The binder, an antibody Fv, covers a largely helical surface of interleukin-5 from Notamacropus eugenii, along with neighbouring loops and a tryptophan-bearing stretch near the C terminus. All structures and outcomes here are computed, and none has been confirmed by experiment.

Target sequence: GIATGNPVSRLVTETLSLITAHRTLLIGNGTLRISIPDPQNHPLCIEEIFQGIETLKNQTAEENVVEKIFQNLSSLKGYITAKEKQCGGERRRVEQFLDYLEEFLRTINIEWNTEWTVES

Starting design: VH: QVQLVQSGAEVKKPGSSVKVSCKASGYTFTDYGMNWVRQAPGQGLEYLGIILIKFGMRNYNEKFKGRVTITADKSTSTAYMELSSLRSEDTAVYYCARTGIILLVPGDDDDVWGQGTMVTVSS VL: DVVMTQSPLSLPVTLGQPASISCRSSQSLLNPFGNNLLYWFQQRPGQSPRRLIYQASNRDSGVPDRFSGSGSGTDFTLKISRVEAEDVGVYYCMQSLQVRWTFGQGTKLEIK

A model of the two together, with the target as the first chain:
Amino acid sequence: GIATGNPVSRLVTETLSLITAHRTLLIGNGTLRISIPDPQNHPLCIEEIFQGIETLKNQTAEENVVEKIFQNLSSLKGYITAKEKQCGGERRRVEQFLDYLEEFLRTINIEWNTEWTVES
Amino acid sequence: QVQLVQSGAEVKKPGSSVKVSCKASGYTFTDYGMNWVRQAPGQGLEYLGIILIKFGMRNYNEKFKGRVTITADKSTSTAYMELSSLRSEDTAVYYCARTGIILLVPGDDDDVWGQGTMVTVSS
Amino acid sequence: DVVMTQSPLSLPVTLGQPASISCRSSQSLLNPFGNNLLYWFQQRPGQSPRRLIYQASNRDSGVPDRFSGSGSGTDFTLKISRVEAEDVGVYYCMQSLQVRWTFGQGTKLEIK
């Protein structure tokens, strides 16, 4: 049979919900700085996002939420055409990193917000 | 060297089907999407659809939904486009074209097209 | 569906003179990061399409610098500063903001 579904949109929607629901606690006292990919390089800098998530995980009491975000992003990574690129970015507050991550996820959602058909 | 090589020209009768192949080489086949585009003689480019090969996920232009089927064989690195219930207006050159999957923002070497396959539908 | 409208559809040009092709989309092609997902292709007679410009203004590798793209949102332009004989062909704009590509009607460039 034909199954319809959008695993990308589901992962994006879930991850955005996690960020929104826990945003204040993820930000904490605002002292942590995380490297943010250059927005003009966003399709090529996925690994820098993962490094930022790992930094956040090591510095937050919300370890389980960050781990879930990490797992969802890892699942999304399988959908990205990978070319190894050197990325750099300025270190910014967690709030700014989360804003970047939300825009990244929304960009993916626009590209994938359509009906997909799965056949065997 | 990255390359897409398509099957040869076809002459078909109305009401029949055609299946065009597109063999990829020089890159990891499952890391990319494969698009199909056609061009009727003297006319512009018309999009048919895409397969995301790693996942077997397809999206079709609504104009062709129900008549077009896009598939891929990972073991041979070959994508296929099948168009059924052929009519004379389906006479066209059919192209395969590679693209990135998420954040479809091609870089300087992501633009790869096959050479085209002429399909002629005549009685 | 995003509709792409090109003008002119026929463009006779004298060798060495500039050429300009307009493309308009029915909706903004900006993504959340501010990138314009608009692409220009050249198709020489008897050949497959070749991408010239990605994201509105970036030249692909190997594309001569006489080709330039500009514009944002819904209005875009491809310019050739000095047309050469090998520039004969049909030029298409295309959007890929969504997964389904849509093309302009094409602009046939000819040497007059």

Binder residues are marked HC (heavy chain) or LC (light chain), and unmarked residues belong to the target. Numbering runs sequentially along each chain and follows no antibody scheme. Each mutant is made from, and compared with, the best design so far, called the parent sequence.

The first mutant changes HC I to S at position 101, in CDR-H3, where isoleucine rests on W112 and makes a backbone hydrogen bond to T81. Predicted binding is about the same, and the parent sequence stays. Serine only grazes T81, but HC L103 now reaches W112, which may compensate.

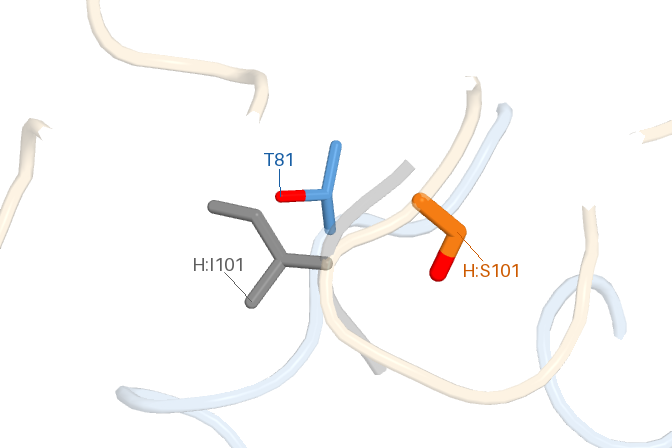
HC I to S at position 101 beside T81, with the old binder overlaid on the new pose, the old side chain gray, the new one orange and target residues blue. Here and below, any dashes link polar atoms that lie close in one sampled model; the discussion ignores those that don't recur across predictions.

The next mutant combines HC V to F at position 105, HC P to A at position 106 and LC R to P at position 100, all sites without steady target contact. The modelled interaction hardly changes, and none is kept. Phenylalanine meets P43, L44 and I80 in a shifted pose, while HC I102 leaves I80 and LC V99 leaves W116, suggesting an even trade.

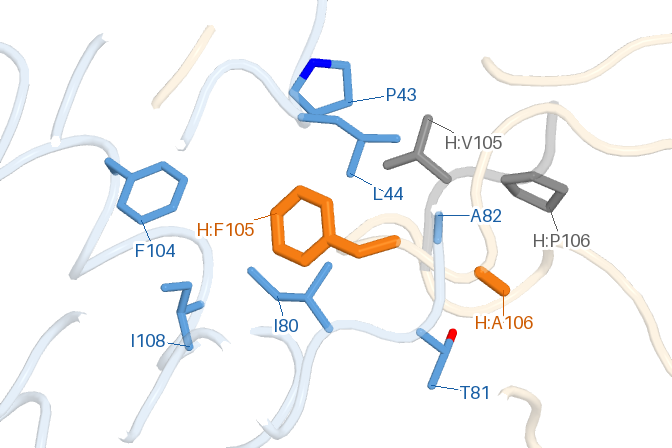
HC V to F at position 105 and P to A at position 106, near P43, L44, I80, T81 and A82.

HC K to E at position 54 reverses the charge of a CDR-H2 residue that just brushes G78. This is expected neither to help nor to hurt, so lysine remains. Glutamate finds no lasting partner, and charge here probably matters little in this pose.

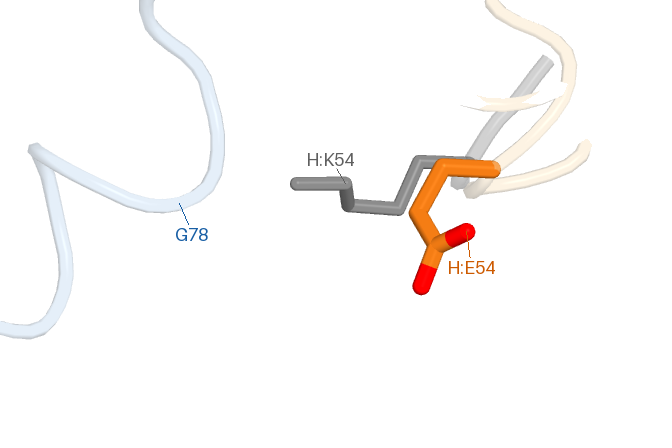
HC K to E at position 54, with G78.

HC L to F at position 52 enlarges a side chain lying against W112 and W116. By the model, the mutant is about as likely to bind, and leucine is retained. Phenylalanine touches the same tryptophans, so its ring apparently adds little to the existing hydrophobic fit.

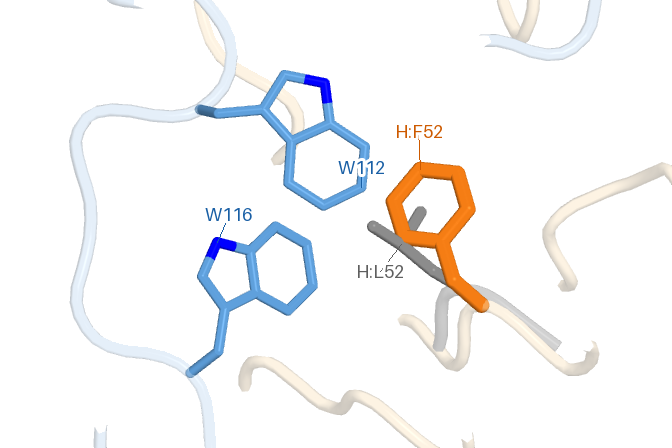
HC L to F at position 52, with W112 and W116.

Another mutant joins HC L to V at position 52, R to A at position 58 and V to F at position 105. The leucine touches both tryptophans, the arginine forms a salt bridge with E119 and a backbone hydrogen bond with T117, and the original valine has no steady partner. Predicted binding stays level, and the set is dropped. As the pose moves, HC F105 contacts P43, L44 and I80. HC A58 keeps the backbone bond, and new hydrogen bonds from HC G56 and HC Y60 to E119 may offset the lost salt bridge.

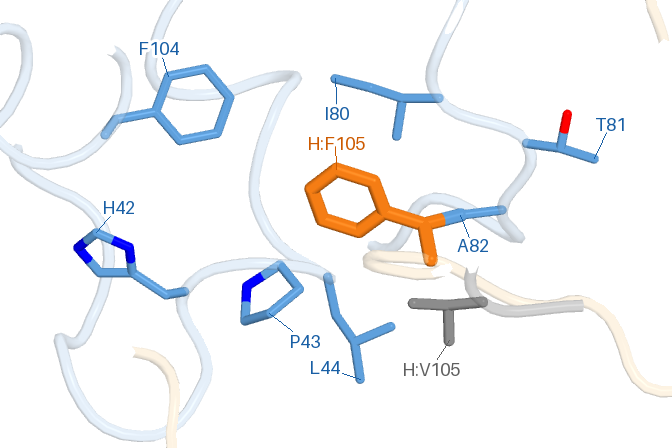
HC V to F at position 105, near P43, L44, I80 and A82.

HC D to N at position 31 removes a charge from CDR-H1, where the backbone hydrogen-bonds to T81. The modelled interaction is essentially unchanged, and aspartate stays. Asparagine sits against T81 without that bond, suggesting the bond is dispensable here.

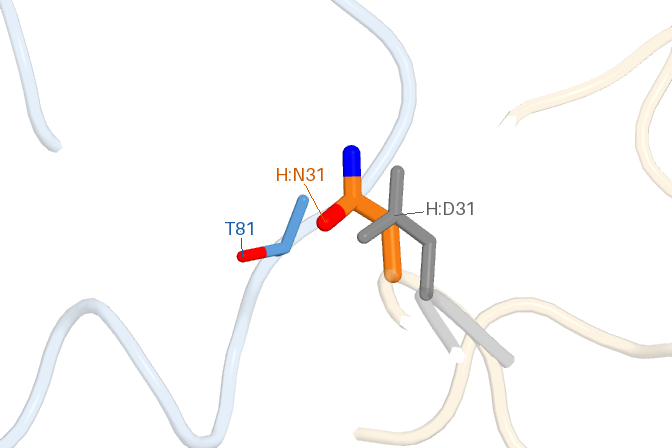
HC D to N at position 31, with T81.

HC M to S at position 57, HC L to E at position 103 and LC V to Y at position 99 come together. The methionine contacts P7, W112 and W116, the leucine I108 and E111, and the valine T114 and W116. The combination is predicted to weaken binding greatly and is rejected. No reliable pose emerges, so contacts cannot explain the result. Lost hydrophobic cover and a negative charge near E111 are plausible causes.

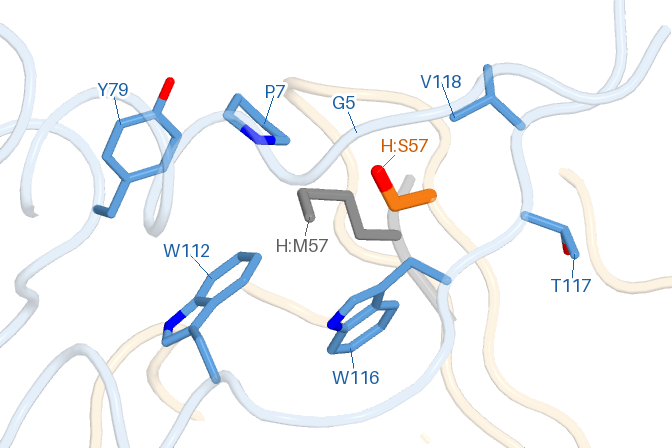
HC M to S at position 57, with P7, Y79, W112 and W116 among the residues shown.

The following mutant carries HC L to S at position 52, V to G at position 105 and D to F at position 111. Of these, only the leucine steadily touches the target, at W112 and W116. The mutant is far less likely to bind, by the model, and is discarded. Its placement is too uncertain to read contacts from. A small polar serine may suit the tryptophans poorly, though the other mutations could also disturb CDR-H3.

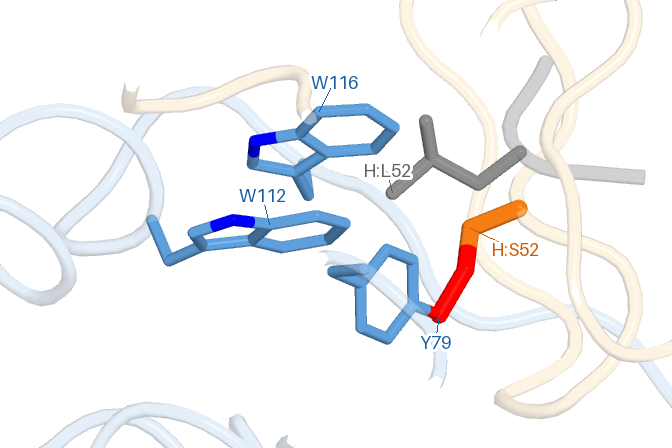
HC L to S at position 52, with Y79, W112 and W116.

HC I to P at position 53, HC V to F at position 105 and LC L to V at position 30 all replace residues without lasting target contacts. The modelled interaction gets slightly stronger, and this mutant becomes the parent sequence. HC F105 lies against P43, while the other two remain out of contact. Since that phenylalanine also appears in two neutral mutants, changes in loop shape may contribute.

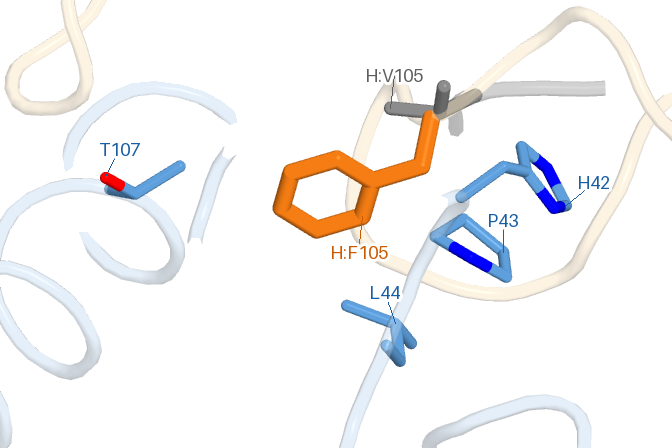
HC V to F at position 105, with H42, P43, L44 and T107.

Next come HC L to A at position 52, I to L at position 102 and F to G at position 105. The leucine touches W112 and W116, the isoleucine Y79, I80 and W112, and the phenylalanine P43. Together they are expected to hurt, and the parent sequence stands. In an altered pose, HC L102 keeps the same partners, but HC A52 exchanges W112 for Y79 and HC G105 loses P43. Reduced hydrophobic bulk is a possible cause.

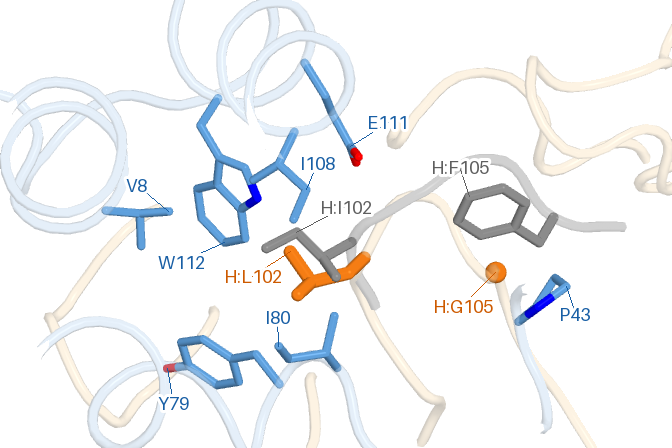
HC I to L at position 102 and F to G at position 105, near P43, Y79, I80 and W112.

HC L to Y at position 103 alters a residue whose contact is now a backbone hydrogen bond to E111. Predicted binding barely moves, and the mutation is not adopted. Tyrosine spreads across Y79, I80, T81 and W112, but HC M57 leaves W112 and HC K54 loses a hydrogen bond to G78, perhaps cancelling the gain.

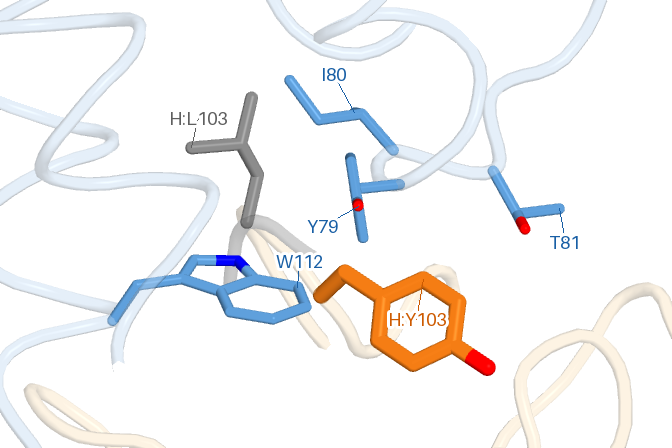
HC L to Y at position 103, with Y79, I80, T81 and W112.

HC L to M at position 103 places a flexible side chain at the same site, bonded to E111. The model finds this mutant about equally likely to bind, so leucine stays. Methionine preserves the bond and leans on E111. The site seems to accept several large uncharged residues.

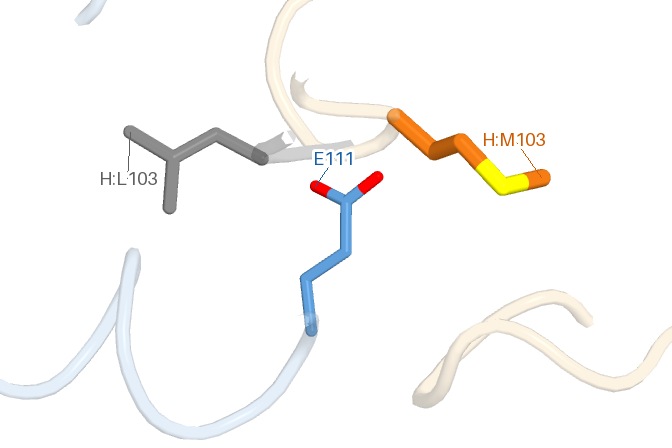
HC L to M at position 103, with E111.

A further mutant has HC I to F at position 101, LC F to Y at position 33 and LC Q to M at position 98. The isoleucine contacts Y79 and T81, the phenylalanine sits against Y100, E103, F104 and T107, and the glutamine skims I110, E111 and N113. The modelled interaction gets weaker, and all three are dropped. HC F101 touches T81 and K83, LC M98 has no steady partner, and LC Y33 turns toward P39, Q40 and P43. Its hydroxyl may fit the Y100 and F104 patch poorly, although that effect is not isolated.

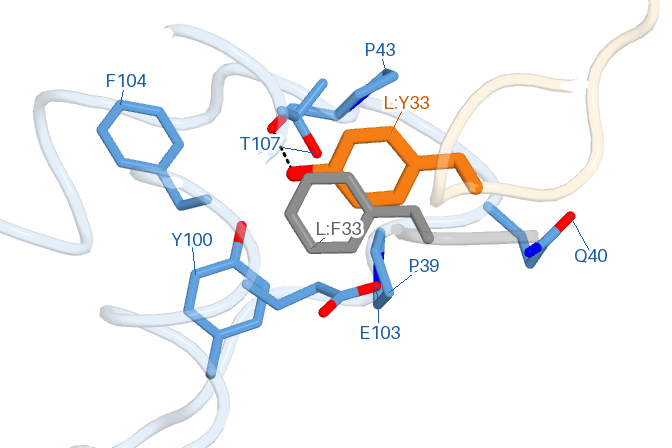
LC F to Y at position 33, near P39, Q40, P43, Y100 and F104.

HC T to S at position 99, HC I to L at position 102 and LC R to P at position 100 follow. Only the isoleucine has steady contacts, with Y79, I80 and W112. This set is predicted to weaken binding and is not carried forward. The pose changes, HC L102 trades I80 for I108 and E111, and CDR-H2 loses contacts with G78. Both mutants containing HC L102 fare worse, hinting at a preference for isoleucine, but each has other mutations.

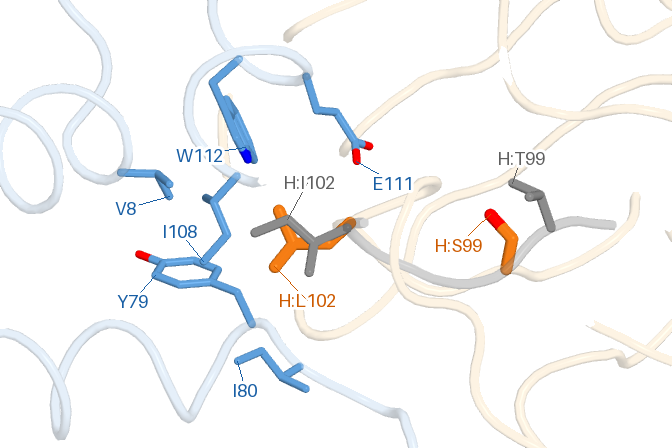
HC I to L at position 102 and T to S at position 99, near Y79, I80, I108, E111 and W112.

HC R to A at position 58 is then combined with HC T to G at position 99 and LC N to L at position 31. The arginine engages T117 and E119, the threonine has no steady partner, and the asparagine touches T107. The mutant is more likely to bind, by the model, and becomes the parent sequence. HC A58 retains the backbone bond to T117, HC Y60 hydrogen-bonds to E119, and LC L31 meets I110. That hydrophobic pairing may help, but no mutation can be credited alone.

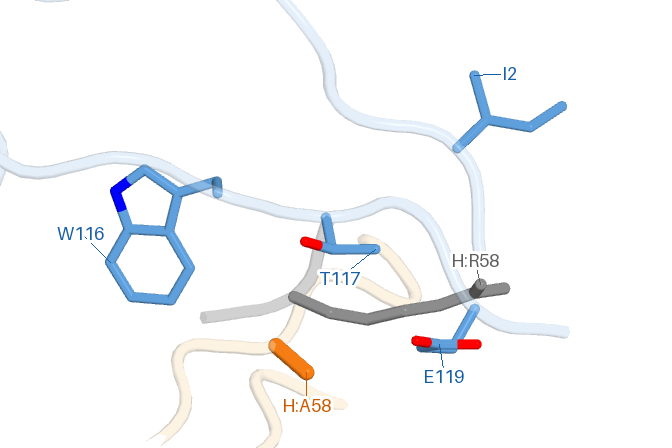
HC R to A at position 58, with I2, W116, T117 and E119.

HC L to V at position 52, now on its own, shortens the side chain against W112 and W116. The mutation is expected to hurt, and leucine is kept. Valine reaches only W116, the binder repositions, and HC M57 loses W116. Leucine's reach seems useful in this parent sequence, whereas accompanying mutations may have compensated in the earlier, neutral valine mutant.

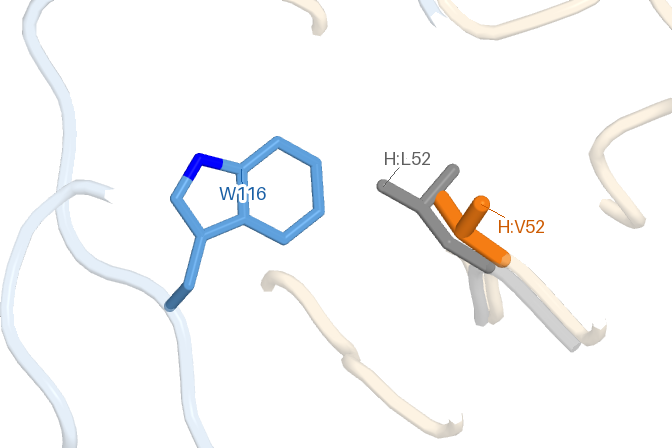
HC L to V at position 52, with W116.

LC V to K at position 99 puts a longer, charged side chain where CDR-L3 touches W116. It is predicted to strengthen binding and enters the parent sequence. Lysine contacts both W112 and W116. Its long aliphatic stem probably suits the indole rings, and a cation–π attraction is also possible.

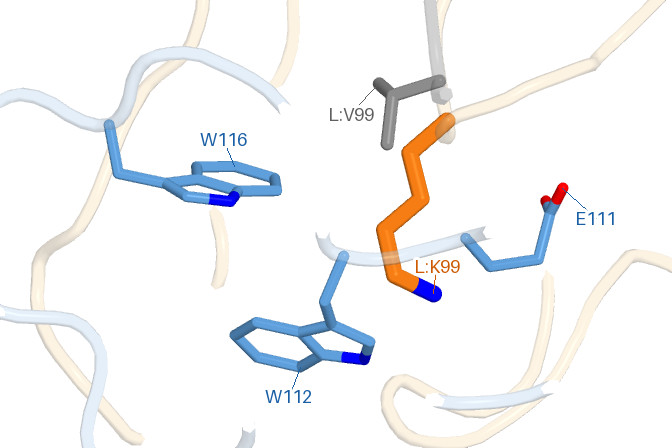
LC V to K at position 99, with E111, W112 and W116.

Another combination brings HC L to V at position 52, HC K to I at position 54 and LC R to P at position 100. The leucine contacts both tryptophans, the lysine lies on Y79 and hydrogen-bonds to the G78 backbone, and the arginine grazes T114. The modelled interaction gets weaker, so the parent sequence holds. HC V52 keeps both tryptophans in a shifted pose, but HC I54 disengages. Losing the lysine's contacts, which were faint when glutamate was tolerated, may add to the cost of valine.

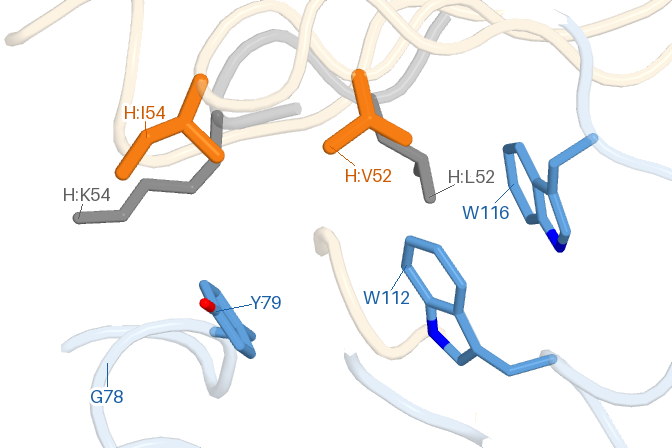
HC L to V at position 52 and K to I at position 54, with G78, Y79, W112 and W116.

The best design overall is the mutant that introduces LC K99. It also carries HC P53, HC A58, HC G99, HC F105, LC V30 and LC L31. Its modelled interaction is far stronger than that of the starting design, and its interface is predicted with moderate confidence.

Final design: VH: QVQLVQSGAEVKKPGSSVKVSCKASGYTFTDYGMNWVRQAPGQGLEYLGIILPKFGMANYNEKFKGRVTITADKSTSTAYMELSSLRSEDTAVYYCARGGIILLFPGDDDDVWGQGTMVTVSS VL: DVVMTQSPLSLPVTLGQPASISCRSSQSLVLPFGNNLLYWFQQRPGQSPRRLIYQASNRDSGVPDRFSGSGSGTDFTLKISRVEAEDVGVYYCMQSLQKRWTFGQGTKLEIK

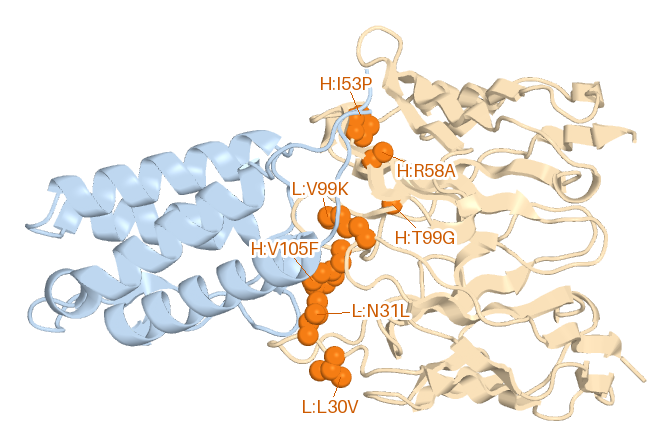
The whole final complex, with the target pale blue, the binder pale orange and side chains that differ from the start as orange spheres.

The predictions favor a binder that surrounds W112 and W116 with long or hydrophobic side chains: HC I50, HC L52, HC F55, HC M57 and LC K99, the only mutation that helps when tested alone. They also favor a hydrophobic CDR-H3 tip, with HC I102 at Y79, a large uncharged residue at HC position 103 and HC F105 at P43. On the helix from Y100 to E111, the preferred design places nonpolar LC L31, LC P32 and LC F33.

Polar contacts line the rim. HC D31 bonds to T81, HC K54 to G78, HC N59 to T114 and HC Y60 to E119, while HC position 58 holds T117 through its backbone and can be small. Salt bridges to K83, K85 and E115 also appear, though their value is untested. The predictions argue against shortening HC L52. Less firmly, because the evidence comes from combined mutations, they disfavor leucine at HC position 102, glycine at HC position 105, tyrosine at LC position 33, and small polar or acidic replacements for HC M57 and HC L103.